# Mutations in a minibinder against a homeobox domain-containing protein

The target was a homeobox domain-containing protein from Eumetazoa.

Target sequence: MSAIAAECLDGDQPNKRPRTTITAKQLETLKNAYNNSPKPARHVREQLSQDTGLDMRVVQVWFQNR

Starting minibinder sequence: GLARIRRRLRRLVGAEEADELFDLLANIVENNARGSRRRALRIFEEIAERFVDEVERRRRAGGGASLDDIVNDVFTEVSDELVARLRA

Computed backbone of the complex, before any changes:
């Protein structure tokens, strides 16, 4: 698991932690959306990004990891 | 390998964004891998290469979309594929 992250590194950056922490309020919003649609369309993901303040790519990954 | 693909992406979108995109893909791999680490890394490498290739292709095609839009669209497509292959 950590070896996968290390394999991505080249040169002087041996450890790179995820940059985004999802708050409880943001998580509740994402969970409610997941209950309505496990694979939301782009428009819905854009709305969720605006509503939560999370990057679109972070929203995408969150749904992918469910 | 992954280091070469990461360098290609860094040239396209800059080091900070490239590293963020790679971290997000690695996170998907860590959370969805089923089977050997070797298999997961092979799939990751293949998907990462497809990501960079497709961003380059769409940028050359000149369809009017911004680089940021191209990256977001392609990321959505390859992350879906990554999950599907990891879970297969």
């Amino acid at each position: 698991m950590s070896a996968i992250a290390a394999e991505c590194l080249d040169g002087d950056q041996p450890n790179k932690r995820p940059r985004t922490t999802i708050t409880a309020k943001q998580l509740e919003t994402l969970k409610n959306a997941y209950n309505n649609s496990p694979k939301p369309a782009r428009h819905v993901r854009e709305q969720l990004s605006q509503d939560t303040g999370l990057d679109m790519r972070v929203v995408q990954v969150w749904f992918q990891n469910r | 390998g992954l280091a070469r693909i990461r360098r290609r992406l860094r040239r396209l979108v800059g080091a900070e964004e490239a590293d963020e995109l790679f971290d997000l893909l690695a996170n998907i791999v860590e959370n969805n891998a089923r089977g050997s680490r070797r298999r997961a890394l092979r799939i990751f490498e293949e998907i990462a290469e497809r990501f960079v290739d497709e961003v380059e292709r769409r940028r050359r095609a000149g369809g009017g979309a911004s680089l940021d839009d191209i990256v977001n669209d392609v990321f959505t497509e390859v992350s879906d594929e990554l999950v599907a292959r990891l879970r297969a």

Every structure and every effect on binding described here came from computation, and none was measured in an experiment.

## E20M

Binder Glu20, in helix 2, became methionine. Its original contacts were unknown, because the starting design could not be placed reliably on the target. The variant came out about level in the prediction, and the starting design remained the running best. Met20 lay against target Arg19 and Asp55, but these contacts brought no clear advantage.

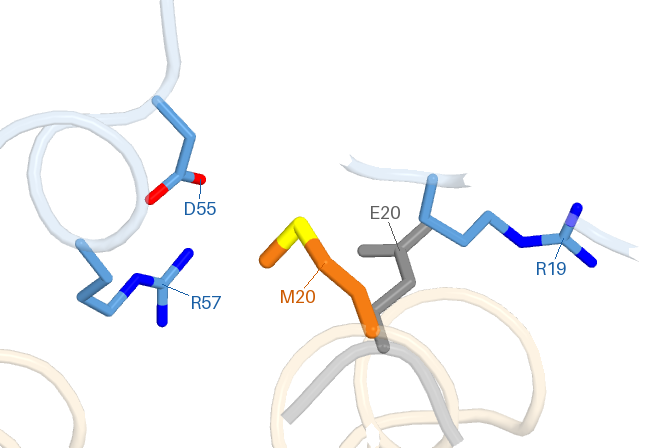
E20M beside target Arg19, Asp55 and Arg57, with the old side chain in gray, the new one in orange and target residues in blue. In every panel, a dashed line is a polar contact in that particular model; the description keeps to bonds found in a majority of the models.

## D23W/R37F/N72E/F75R

These mutations replaced binder Asp23 in helix 2, Arg37 in helix 3, and Asn72 and Phe75 in helix 4, none of which had assignable partners. The calculation disfavored the variant, and it was dropped. Its placement was also uncertain, so no contact could explain the decline.

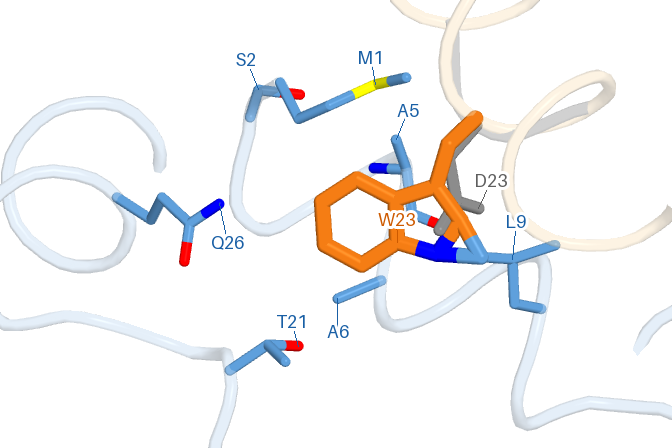
D23W near target Met1, Ser2, Ala5, Ala6, Leu9, Thr21 and Gln26, with the old binder overlaid on the new pose.

## E16R

The charge of binder Glu16, a helix 2 residue with undetermined contacts, was reversed. The score was about the same as for the starting design, which was retained. With Arg16, the binder still had no dependable position on the target.

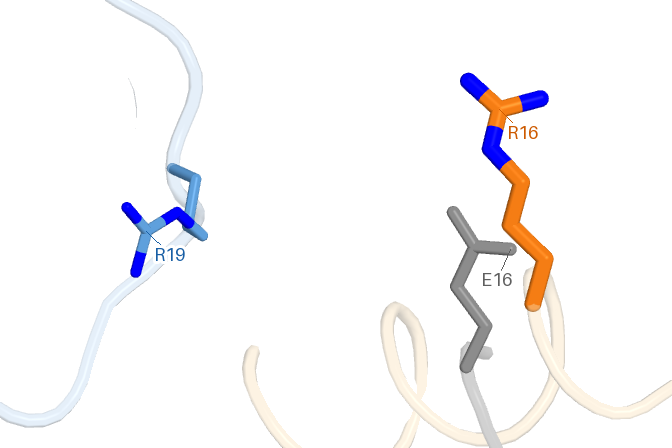
E16R shown with target Arg19.

## R37A/T76M

Binder Arg37 in helix 3 was shortened to alanine, and Thr76 in helix 4 became methionine. Neither original residue had a known partner. The calculation showed no real preference, and the pair was not kept. Making both positions nonpolar left the binding mode unresolved.

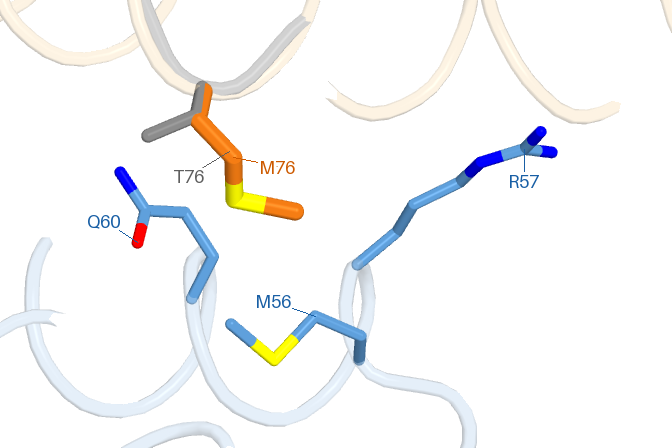
T76M near target Met56, Arg57 and Gln60, with the old binder superimposed on the new pose.

## E30I/S79H

Isoleucine replaced binder Glu30 in helix 2, and histidine replaced Ser79 in helix 4, again at sites without defined contacts. This variant was inferior to the starting design by the score. Its modelled complex was too uncertain to show which mutation was responsible.

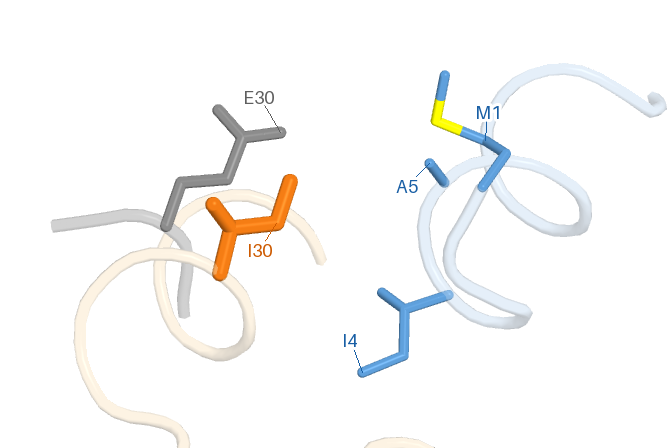
E30I alongside target Met1, Ile4 and Ala5.

## I28K/R37I

Binder Ile28 in helix 2 became lysine, while Arg37 in helix 3 became isoleucine. What the old side chains touched was unknown. The variant came out behind in the prediction, leaving the starting design in place. No trustworthy arrangement of the two chains emerged to suggest a cause.

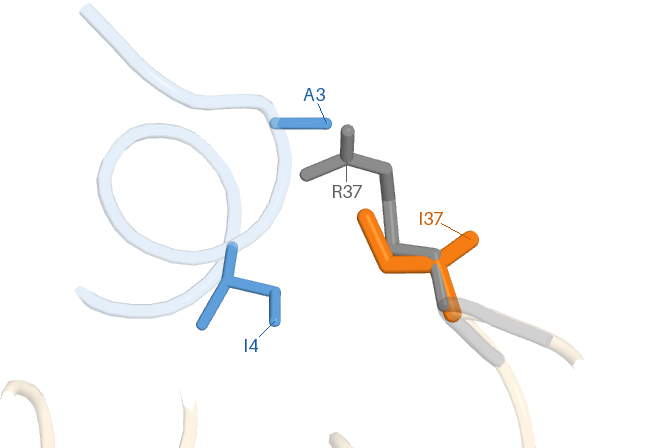
R37I near target Ala3 and Ile4, with the old binder aligned to the new pose.

## I28L/T76E

Binder Ile28 in helix 2 was changed to leucine and Thr76 in helix 4 to glutamate, both from an unresolved starting position. The variant came out ahead in the prediction and became the running best.

The complex now had a defined arrangement. Binder Leu28 rested against target Val61 and Gln64, while binder Glu76 formed salt bridges with target Arg42 and Arg45 and lay against Gln60. A carboxylate can pair with neighboring arginines as threonine and the earlier methionine cannot, and leucine plausibly suited a valine surface better than lysine had. Neither mutation was tested alone, so the credit could not be divided.

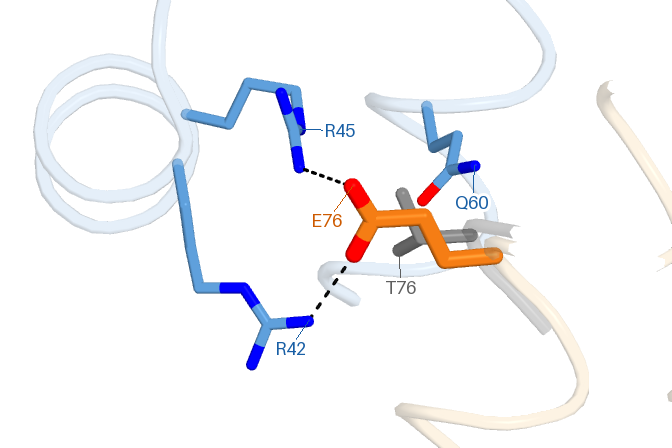
T76E with target Arg42, Arg45 and Gln60.

## D80T

Binder Asp80 in helix 4, which hydrogen-bonded to target Gln64, became threonine. The calculation favored the mutation, and it was carried forward. Thr80 kept the hydrogen bond with a neutral side chain. Elsewhere, binder Arg37 gained a salt bridge with target Glu7, and binder Asn72 lost its hydrogen bond to target Arg57. The glutamine apparently needed no charged partner, although the local contact did not itself explain the gain.

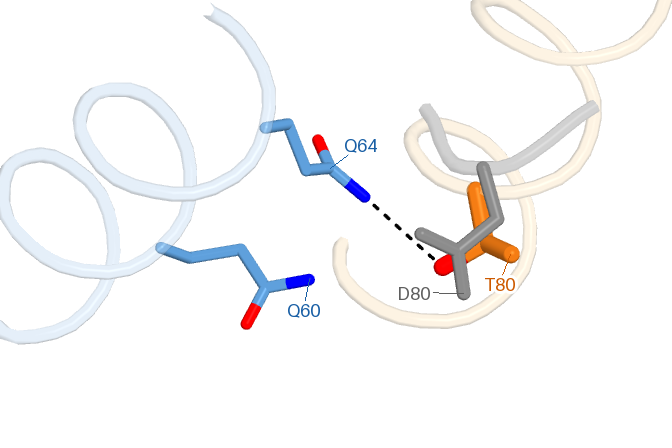
D80T beside target Gln60 and Gln64.

## R7M/L21H

Binder Arg7 in helix 1, which had no consistent target contact, became methionine, and Leu21 in helix 2, which leaned on target Arg57, became histidine. By the score, the pair was inferior to the running best and was discarded.

Met7 found no lasting partner. His21 stayed against target Arg57 and hydrogen-bonded to it, and binder Glu20 gained a salt bridge with the same arginine. However, the bridge from binder Arg37 to target Glu7 disappeared. That loss may have outweighed the additions, but it could not be traced to either mutation.

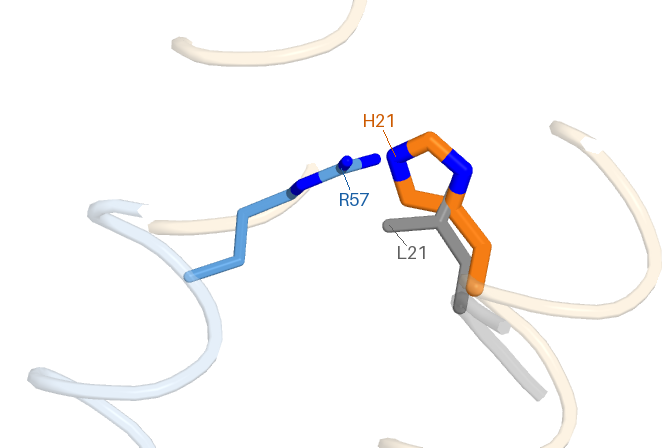
L21H next to target Arg57.

## V71M

Methionine replaced binder Val71, a helix 4 residue that only grazed target Arg57. The variant was superior by the score and became the running best.

Met71 was just as marginal a contact, but its surroundings changed. Binder Asp68 gained a salt bridge and Asn72 a hydrogen bond with target Arg57, binder Phe75 settled against target Gln60, and binder Leu21 lost its close contact with the arginine. The longer side chain may have acted indirectly, by adjusting how helix 4 met the target.

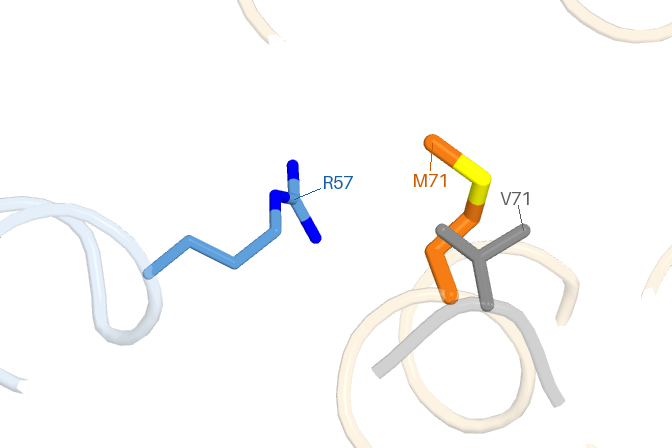
V71M shown with target Arg57.

## A15P

Binder Ala15 in helix 2, which made no persistent contact with the target, became proline. The prediction put the variant about level with the running best, which stood. Pro15 did not engage the target either. Proline is often tolerated near the start of a helix, which may explain the lack of effect.

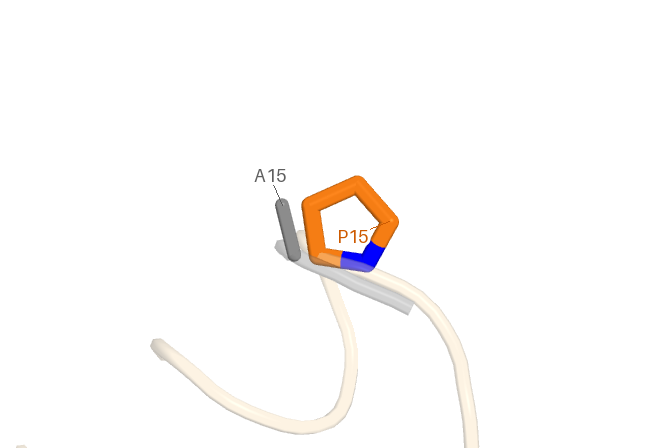
A15P, with no target residue near enough to be drawn.

## S79A

Binder Ser79 in helix 4, a hydrogen-bond partner of target Gln64, became alanine. The calculation neither favored nor disfavored the change, and serine was kept. Ala79 only brushed target Gln60 and Gln64, while binder Leu28 gained contact with Gln64. Either the hydrogen bond contributed little or the added packing made up for it.

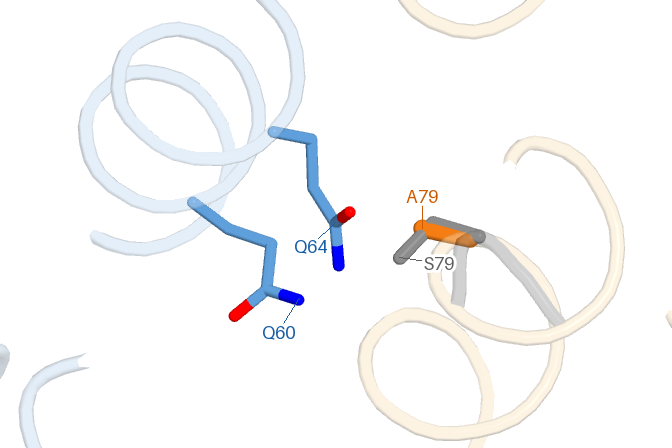
S79A near target Gln60 and Gln64.

## V29P

Proline replaced binder Val29, which sat in helix 2 against target Ile4. The variant came out far behind in the prediction and was dropped.

Pro29 made no lasting target contact. Binder Asn27 lost its hydrogen bond to target Asn65, and binder Leu2 and Ala3 parted from target Glu7 and Asp10, respectively, although binder Leu21 regained its contact with target Arg57. Proline lacks the backbone amide hydrogen needed within a helix, so it probably distorted this stretch of helix 2.

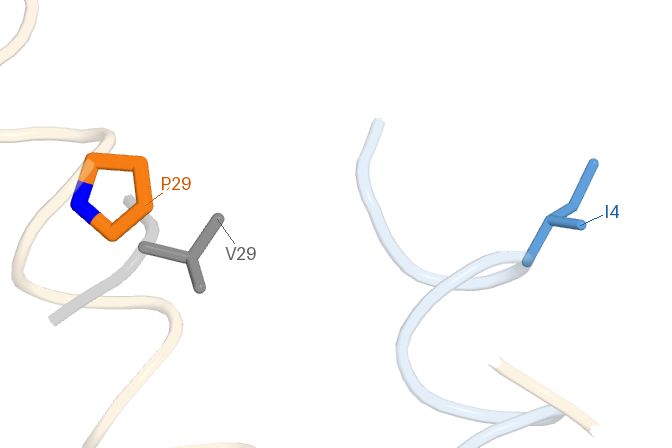
V29P beside target Ile4.

## E30Q/N31Y/F44Y/F75N

All of these mutations fell at the interface. In helix 2, binder Glu30 hydrogen-bonded to target Ser2 and touched Ile4, and binder Asn31 lay against target Asn65. Binder Phe44 in helix 3 met target Ile4 and Cys8, and binder Phe75 in helix 4 covered target Arg57, Gln60 and Val61.

The calculation strongly disfavored the combination, and none of it was kept. The binder could no longer be positioned reliably. Exchanging the broad ring of Phe75 for a small polar amide was a plausible cause, but any of the other mutations could have contributed.

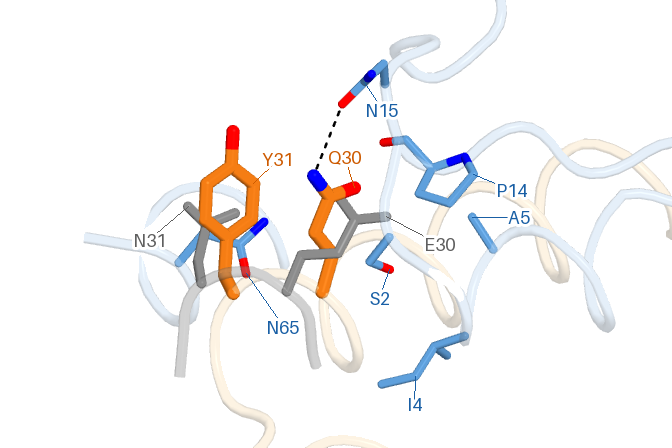
E30Q and N31Y with target Ser2, Ile4, Ala5, Pro14, Asn15 and Asn65.

## E16R/L21D

In helix 2, binder Glu16, which had no regular partner, became arginine, and Leu21, now only skimming target Arg57, became aspartate. The score scarcely distinguished this variant from the running best, so it was not adopted. Binder Asp21 lay against target Arg57 and formed a salt bridge with it, while binder Arg16 met target Arg17. Bringing two arginines together may have offset the new charge pair.

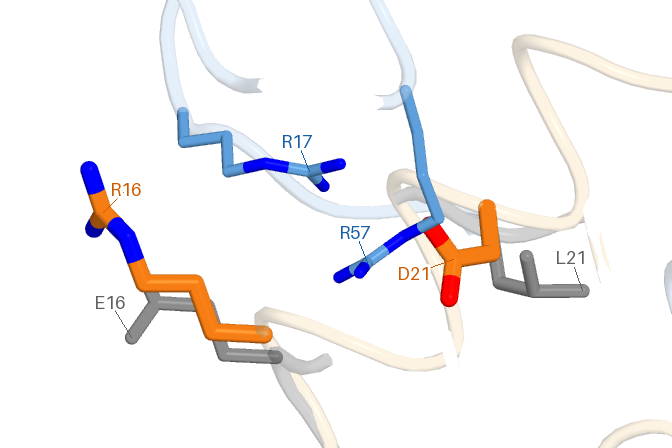
L21D and E16R with target Arg17 and Arg57.

## E20M/L21D

Binder Glu20 became methionine and Leu21 became aspartate. These helix 2 neighbors had made only glancing contact with target Arg17 and Arg57, respectively. The pair came out ahead in the prediction and was carried forward.

Met20 rested on target Arg19 and Asp55, and Asp21 again bridged to target Arg57. Binder Glu17 gained a salt bridge with target Arg19 but approached the like-charged Asp55. Binder Asp19 gained a hydrogen bond to target Asn15, while it and binder Asp23 lost their links to target Arg17. Methionine could plausibly lie beside the target's aspartate without repulsion while Asp21 complemented the arginine. Each mutation had appeared in an earlier neutral variant, so the benefit may have depended on their pairing or on the surrounding sequence.

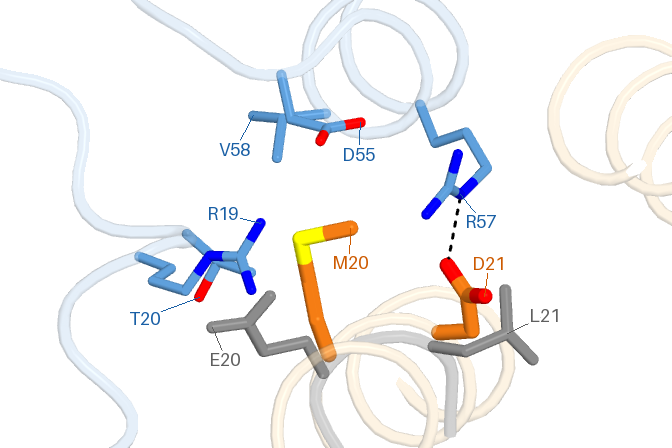
E20M and L21D among target Arg19, Thr20, Asp55, Arg57 and Val58.

## F22M/F51Y/D69R/N72D

Before these mutations, binder Phe22 in helix 2 touched target Cys8, and binder Asn72 in helix 4 hydrogen-bonded to target Arg57. Binder Phe51 in helix 3 and Asp69 in helix 4 had no stable target contacts. The variant was favored by the calculation and became the running best.

Asp72 formed a salt bridge with target Arg57 and lay against Met56. Binder Tyr51 just reached that arginine, binder Met71 closed against it, and binder Glu16 bridged to target Arg19. Meanwhile, binder Met22, Leu2 and Ala3 lacked the former contacts with the target's N-terminal segment, and binder Arg69 sat against target Arg42 despite their like charges. Added charge pairing may have outweighed these costs, although no single mutation was isolated.

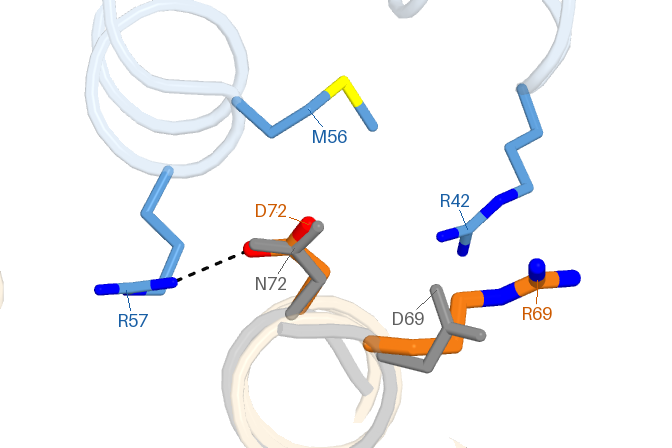
N72D and D69R with target Arg42, Met56 and Arg57.

## L24F

Binder Leu24 in helix 2, nestled among target Thr20, Arg57, Val58 and Val61, was enlarged to phenylalanine. The variant was far inferior by the score, and leucine was retained. The model no longer gave a dependable binding mode. The rigid aromatic ring was probably too bulky for a site that leucine already filled.

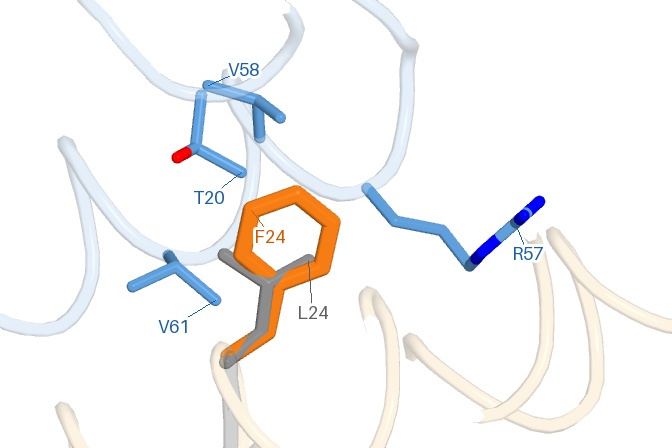
L24F among target Thr20, Arg57, Val58 and Val61, with the variant overlaid on the earlier design's pose.

## L41M/R69D/M71V/T80D

Binder Leu41 in helix 3, which had no consistent target contact, became methionine, and three helix 4 positions reverted to their starting residues. Of these, Arg69 had touched target Arg42, Met71 had lain against target Arg57, and Thr80 had hydrogen-bonded to target Gln64. The variant came out behind in the prediction and was set aside.

Met41 and Asp69 had no regular partners, Val71 still met target Arg57, and Asp80 hydrogen-bonded to target Gln60 and Gln64. Binder Glu16 lost its bridge to target Arg19, and binder Glu17 drew close to the like-charged target Asp55. Undoing V71M and D80T, each previously favored alone, probably contributed, despite the added hydrogen bond and the removal of an arginine pair.

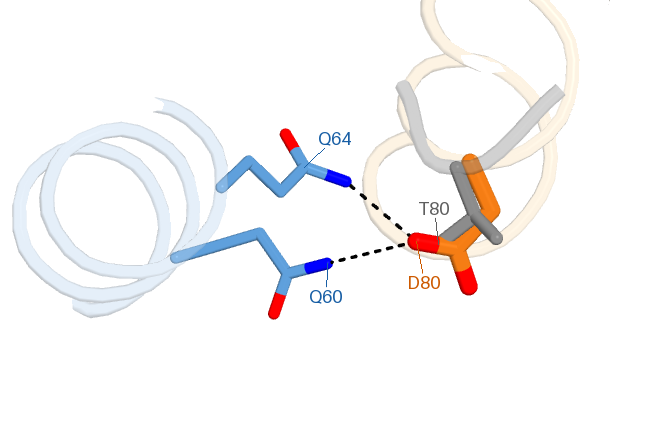
T80D beside target Gln60 and Gln64.

## The resulting design and the target's preferences

The overall best design carried E20M/L21D/F22M/I28L/F51Y/D69R/V71M/N72D/T76E/D80T. It came out far ahead of the starting design in the prediction, with a confidently modelled interface formed by helices 2 and 4.

Final sequence: GLARIRRRLRRLVGAEEADMDMDLLANLVENNARGSRRRALRIFEEIAERYVDEVERRRRAGGGASLDRIMDDVFEEVSTELVARLRA

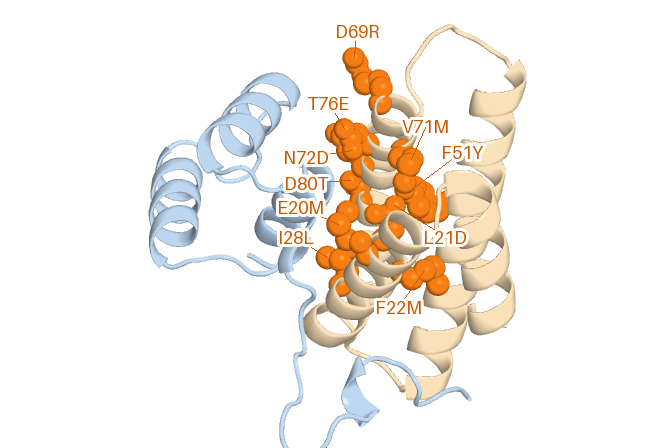
The whole final complex, with the target in pale blue, the binder in pale orange and side chains that differ from the start as orange spheres.

The predictions favored a binder that met this target's arginines with acidic side chains. Binder Glu16 and Glu17 paired with target Arg19; binder Glu17, Asp21 and Asp72 with target Arg57; binder Asp73 and Glu76 with target Arg42; and Glu76 also with target Arg45. The introduced acids all arrived with other mutations, so the pattern was better supported than any single bridge.

Among these charges, the favored design placed nonpolar side chains: Leu24, Leu28 and Phe75 around target Val61, Met20 over target Arg19, Thr20 and Asp55, and Met71 beside target Arg57. Neutral hydrogen-bonding groups served the target's amides, with binder Asn27 and Asn32 at target Asn65 and binder Thr80 at target Gln64, which binder Val83 and Arg87 also contacted. Methionine at position 71 and threonine at position 80 were each favored as single mutations.

The calculation most clearly disfavored phenylalanine in place of binder Leu24 and proline within helix 2 at position 29. Polar replacements for binder Phe75 were also suspect, though they were tried only in combinations. Overall, the predictions favored intact helices presenting a closely fitted nonpolar center, bordered by carboxylates within reach of the target's arginines.